Biochemist: The target is a DUF2808 domain-containing protein from Thermosynechococcus.

Target sequence: MIAATLLALSVGAHTYAIAPQVPAMVAQPAQPAGTTFYADMGEGLFRISGRPNQKVTFMSIAIDPQKVADINMQLADGNYIGFSGNVMQQDAYNLRIRLTSSGMADANGTLNIRYGGQQSILNLAGNGQLDGQPFVLTFRGKMK

Starting minibinder: LSPGLELLEPLERVPLPGGRYAEPWKAVNPRRRMLYLVVRVFEDGDYNVFEFPVPERFFDPFER

Modelled complex:
């Protein structure tokens, strides 16, 4: 059960004056609102000091037009970890992200991503600190 | 898809190797007033679903 970090962010659960009332508009093949998305299923490992290694089975990276990145990963036990950060470098093959937070927790470090074909993830490697605890993260996408 | 989640708006489809693809969606749980990223990854006519609660800045349902 890891949703606590994200649930704290959702404490601002206030009434939206309007829920999406126009469901007929949902089926748009439109370009997204400027968000670029990379993702894949795969195999990875999240190791953080003092805890058993956790396997990672899915990774997504969303980058908005302001180069803010949100990284979400699914763990094999059903829990998830989210990071936020900033894009520091991006070219045709590589993406580098500096981490700034994980929900309510402080985070720092760097993720280096190599793209697979298209918008997939060939591999991701990174390290840093989550709430002051050193971590190492690796992930390899399924089939290139 | 977990009970209570409603898909709002698709994001651009993500092509993946081997003819797979991912469908990311902006989603909400209106009862809990929580924002979600829902991603469906399609392979061989079937799919897996991944659901992540996300902070408000990830997308703004009220527009800025």

The structures here are computed, so every effect on binding is a prediction rather than a measurement.

What happens in the first trial, with binder mutations F50H and F52I?

Structural biologist: Both rings sit on strand 5 against target F58 and Q74; F50 also meets target M41, and F52 target N72, M73 and Y80. The variant ranks worse than the start and cannot be placed reliably. Losing broad aromatic packing is the likely cause.

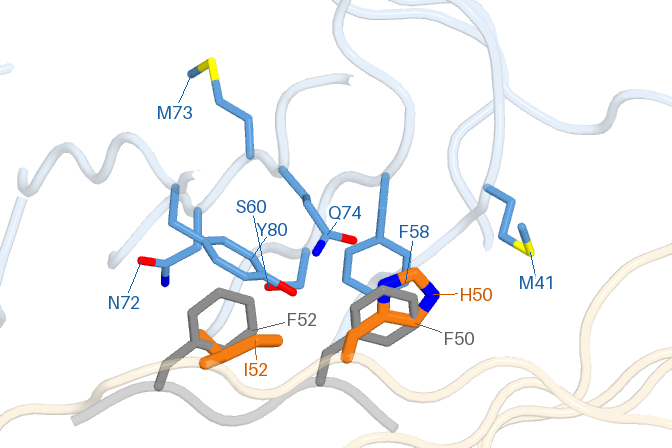
Binder F50H and F52I, old side chains gray and new ones orange, with target M41, F58, Q74 and Y80 in blue. The close-ups each come from a single predicted structure, whose polar contacts are dashed; a bond that most other predictions lack is treated as absent in the text.

Biochemist: What about V39I and R40I on the binder's strand 4?

Structural biologist: V39 rests on target F58, while R40 has no lasting contact. This ranks far better and becomes the best design so far. I39 still meets target F58, but the binder shifts, its P15 gaining a backbone hydrogen bond with target Q119 and its P17 reaching target G117. Isoleucine suits strands and may fill the interface more snugly, though either mutation could be responsible.

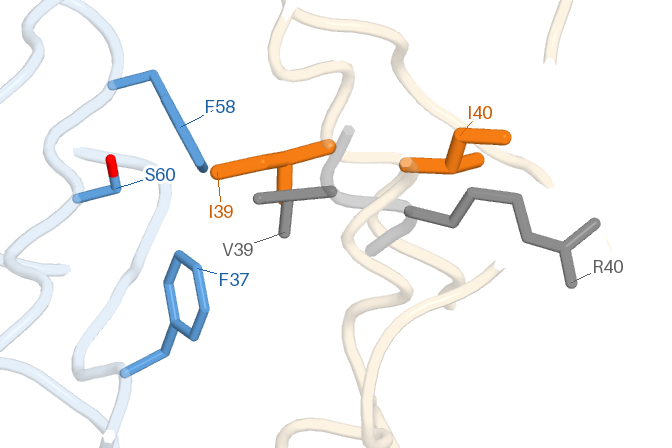
Binder V39I and R40I with target F37, F58 and S60.

Biochemist: Building on that, how do R13V and L37Q fare?

Structural biologist: Binder R13, in a loop, has no steady partner; L37 on strand 4 touches target F37. The pair ranks far worse, with no dependable pose. Polar glutamine probably suits that aromatic ring poorly.

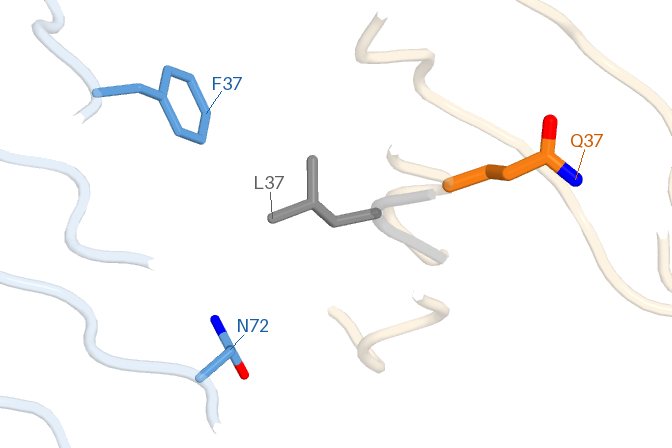
Binder L37Q with target F37 and N72.

Biochemist: And R20E with L37F?

Structural biologist: Binder R20 on strand 3 forms a salt bridge with target D40 and contacts target K142 and K144; L37 lies against target F37. The result ranks far worse. E20 pairs with both lysines and the new ring adds target A62, but the pose moves, breaking binder P15's backbone bond and binder R57's bridge to target D70. The new contacts apparently cannot offset the losses.

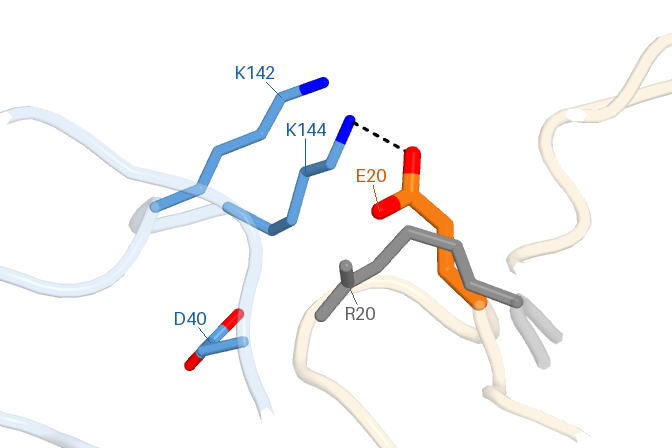
Binder R20E with target D40, K142 and K144.

Biochemist: What do L11H and F50G do?

Structural biologist: Binder loop residue L11 touches target F37, and F50 covers target M41, F58 and Q74. This ranks far worse. H11 keeps its neighbor and hydrogen-bonds to the backbone of target T35, but G50 only grazes the surface. Removing the ring probably leaves a hydrophobic gap.

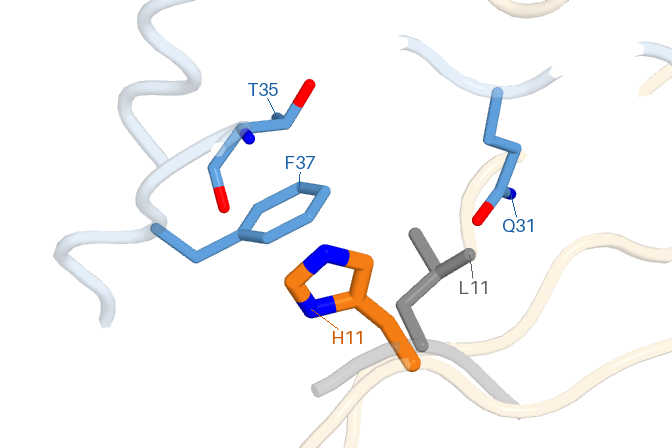
Binder L11H with target Q31, T35 and F37.

Biochemist: How about E12T and F59I?

Structural biologist: The backbone of binder loop residue E12 bonds to target Q31; F59 in the helix has no stable contact. Together they rank far worse. T12 just brushes target P32, and binder R57 loses target D70 and S84, suggesting the helix is dislodged.

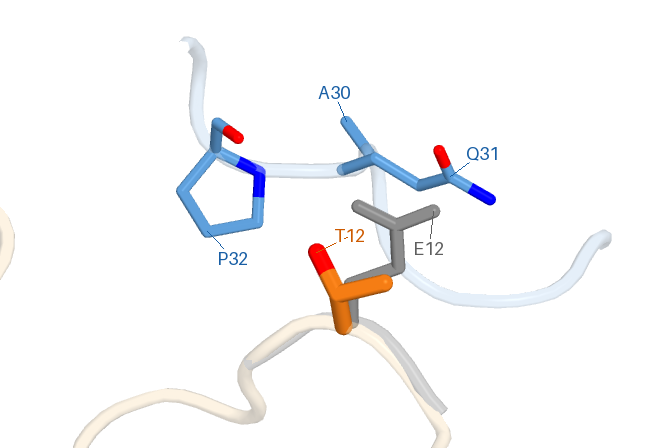
Binder E12T with target A30, Q31 and P32.

Biochemist: What comes of P10L and P61R?

Structural biologist: Binder P10 on strand 1 skims target A30, and P61 in the helix has no regular partner. The variant ranks better, so both mutations carry forward. L10 makes no steady contact, while R61 meets target T35 and D64 and forms a salt bridge with target D70. Binder F62 also gains target T35. The new contacts may help, or removing prolines may let the backbone settle.

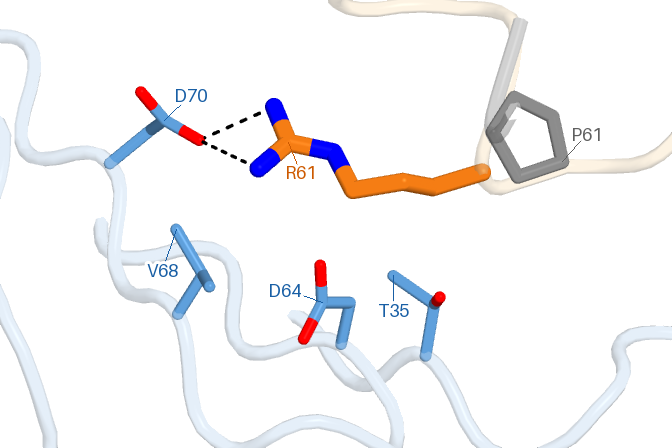
Binder P61R with target T35, D64, V68 and D70.

Biochemist: And then E12A with R61G?

Structural biologist: Binder E12 now hydrogen-bonds to target Q119 and the backbone of target F37, and R61 has the contacts just described. This ranks better and is the new best design so far. A12 sits against target F37, and G61 scarcely reaches target G34. The arginine's salt bridge therefore seems dispensable, but the contacts do not explain the gain.

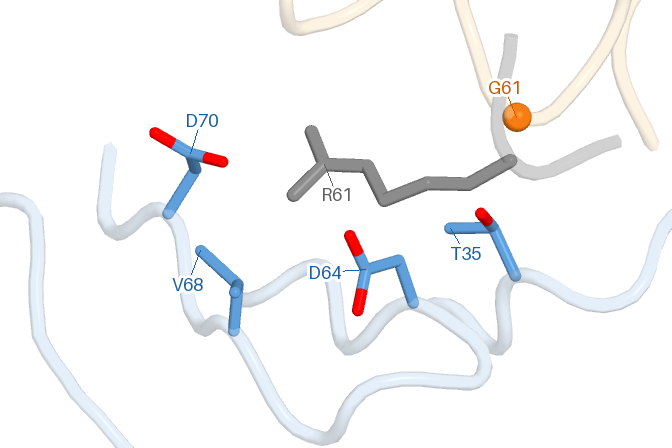
Binder R61G with target T35, D64, V68 and D70.

Biochemist: Where do E6M and W25D land?

Structural biologist: Neither binder E6 on strand 1 nor W25 on strand 3 consistently touches the target. The design ranks far worse, and its placement is uncertain. Perhaps the tryptophan supports the binder's own fold.

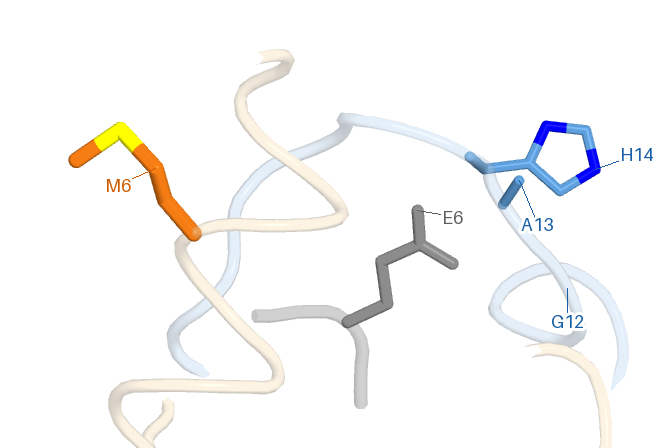
Binder E6M with target G12, A13 and H14.

Biochemist: What about P15Y and Y21M?

Structural biologist: Binder P15 on strand 2 nestles against target Q118 and Q119, bonding backbone to backbone with the latter; Y21 on strand 3 has no lasting contact. This trial ranks far worse, without a trustworthy pose. Proline may hold the backbone in shape for that pairing, though losing Y21 could also disturb the fold.

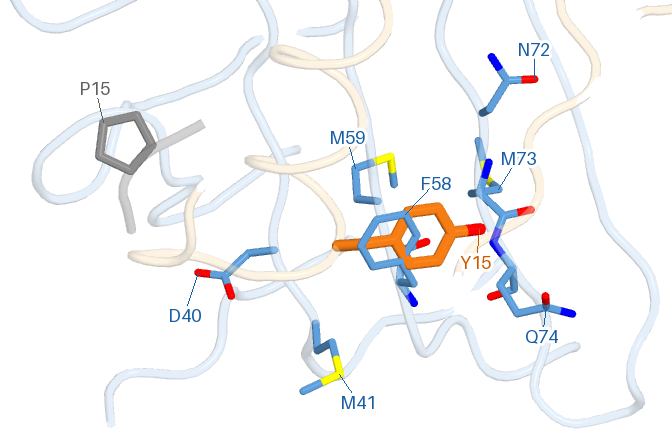
Binder P15Y with target D40, M41, F58 and Q74.

Biochemist: How does A12F with F52Y compare?

Structural biologist: Binder A12 touches target F37, and F52 spans target F58, N72, M73, Q74 and Y80. The combination ranks worse. F12 adds target Q31 and P32, but Y52 loses target Q74, and binder L37, F58 and F62 leave target F37. Extra bulk at either position may push the binder out of its seat.

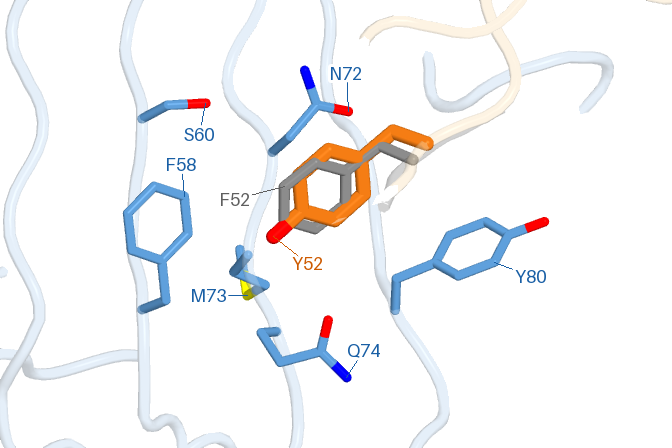
Binder F52Y with target F58, N72, M73, Q74 and Y80.

Biochemist: And G18E with F50V?

Structural biologist: Binder G18, in a loop, grazes target K144, while F50 lies across target M41, F58 and Q74. It ranks worse. E18 rests against the lysine, but V50 no longer reaches the methionine, so valine is probably too short.

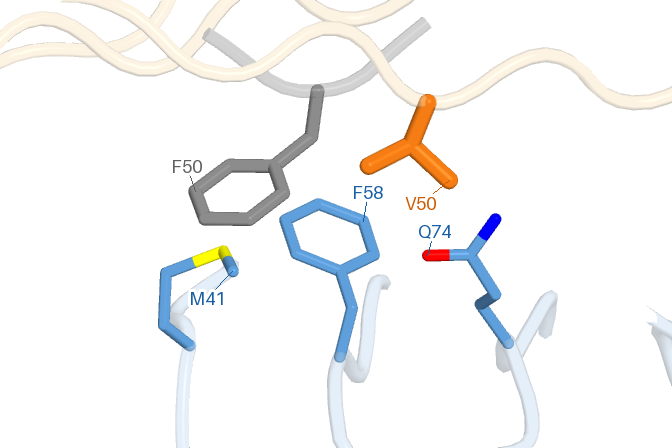
Binder F50V with target M41, F58 and Q74.

Biochemist: What happens with P24V and K26R on binder strand 3?

Structural biologist: P24 touches target F37; K26 has no steady partner. These rank worse. V24 keeps the contact, but binder L37 loses that same ring, possibly because the sheet sits differently.

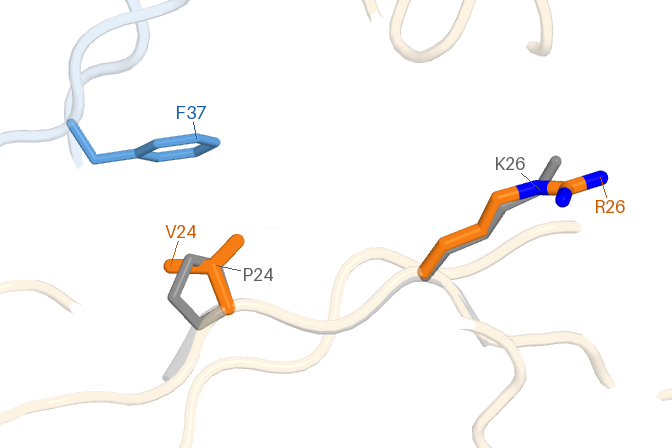
Binder P24V and K26R with target F37.

Biochemist: And L1F with W25K?

Structural biologist: Neither L1, at the binder's tip, nor W25 holds on to the target. The variant ranks far worse. Their replacements make no stable contact either, and binder F58 slips off target F37. Both charged replacements for W25 accompany large setbacks, which fits a structural role without proving it.

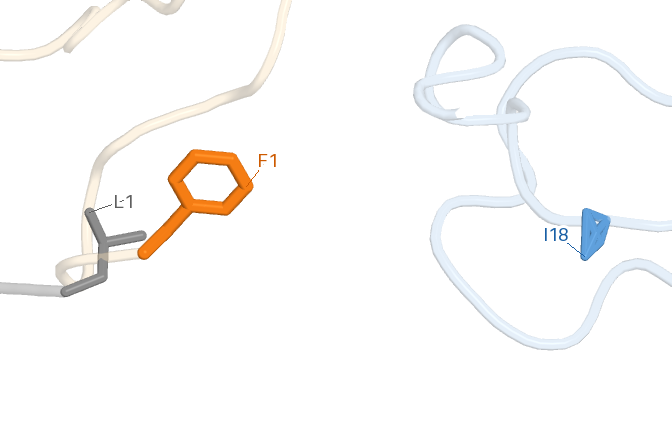
Binder L1F with target I18.

Biochemist: How do R20M and L37F fare?

Structural biologist: Binder R20 pairs with target D40, and L37 meets target F37. This ranks far worse, with no reliable pose. Methionine cannot form the salt bridge, and phenylalanine may be too bulky, as its earlier trial also suggests.

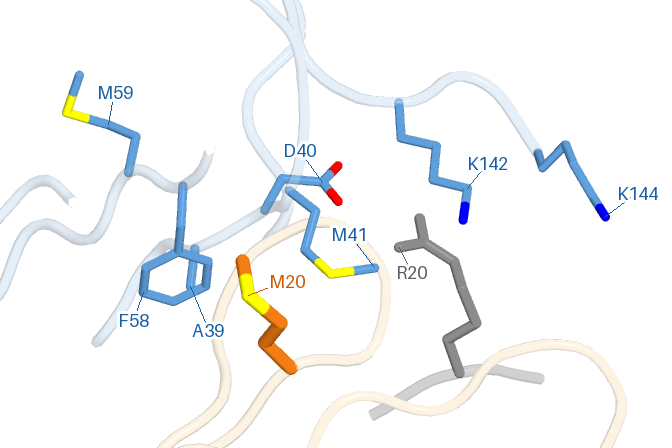
Binder R20M with target D40, M41, K142 and K144.

Biochemist: What about L8E and P17D?

Structural biologist: Binder L8 on strand 1 has no regular contact; P17 on strand 2 touches target G117 and S120. The design ranks about the same, and neither mutation is kept. D17 hydrogen-bonds to the serine but approaches the like charge of target D40, so the effects may cancel.

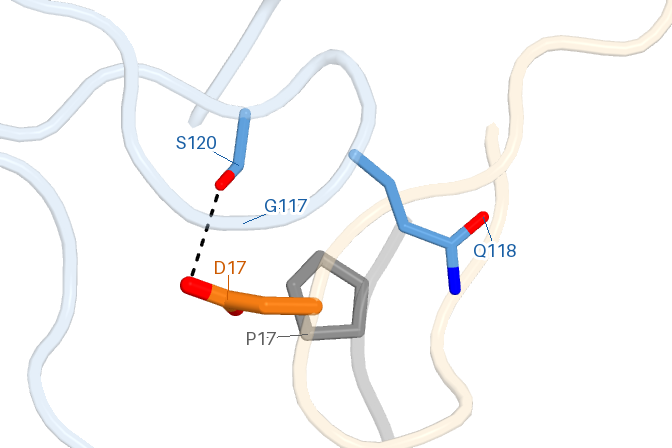
Binder P17D with target G117, Q118 and S120.

Biochemist: And P17L with G18E?

Structural biologist: Binder P17 again starts against target G117 and S120, with G18 near target K144. The pair ranks far worse and gives no clear pose. Replacing neighboring proline and glycine residues may distort the turn.

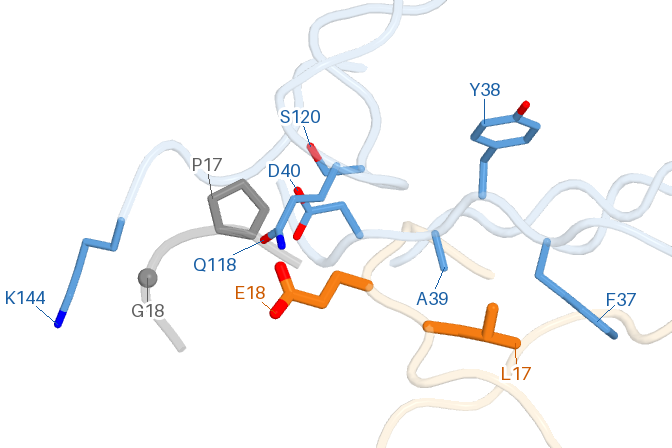
Binder P17L and G18E with target D40, Q118, S120 and K144.

Biochemist: What do R20M and F58E do?

Structural biologist: Binder R20 bridges to target D40, and the binder's own F58, in the helix, touches target F37, A62 and D70. This ranks worse. The pose changes, M20 meets target M143, and E58 finds no steady partner. Glutamate likely suits this partly hydrophobic, partly acidic patch poorly, and the lost bridge may add to the cost.

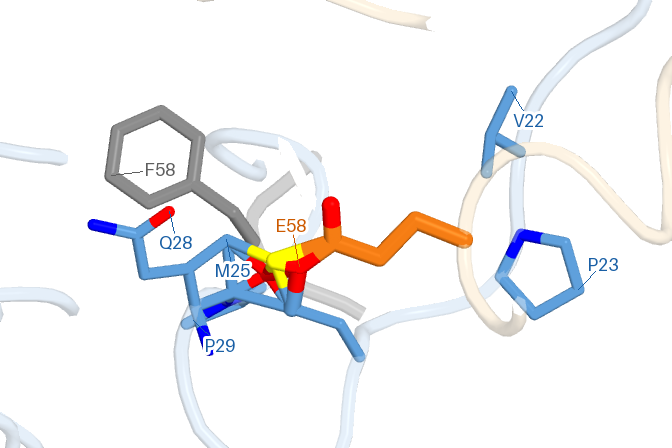
Binder F58E with target V22, P23, M25, Q28 and P29.

Biochemist: Which design is best overall?

Structural biologist: The one carrying P10L, E12A, V39I, R40I and P61G. It ranks far better than the start, with a confidently predicted interface.

Final sequence: LSPGLELLELLARVPLPGGRYAEPWKAVNPRRRMLYLVIIVFEDGDYNVFEFPVPERFFDGFER

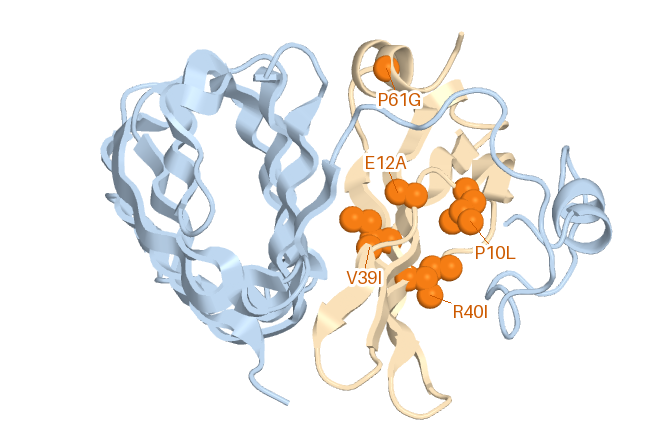
The final complex, target pale blue and binder pale orange, with side chains that differ from the start as orange spheres.

Biochemist: So what does this target want from a binder?

Structural biologist: Because the mutations come in pairs, individual preferences are inferences. The predictions favor hydrophobic side chains of the right size around the target's exposed phenylalanines. Binder I39, V41, F50 and F52 cover target F58, with the rings extending to target M41 and Y80. Binder L11, A12, P24, L37, F58 and F62 surround target F37.

Around that core, they favor binder P15's backbone pairing with target Q119, and matched charges: binder R20 with target D40, binder R57 with target D70, and binder E43 with target K142 and K144.

They disfavor shrinking binder F50, placing polar or bulkier residues at binder positions 37 and 52, making binder 58 acidic, or removing R20's positive charge. They also favor keeping the binder's W25 and its P17 and G18 turn, which may maintain its shape. Extra contacts seem to offer little when they displace the existing packing.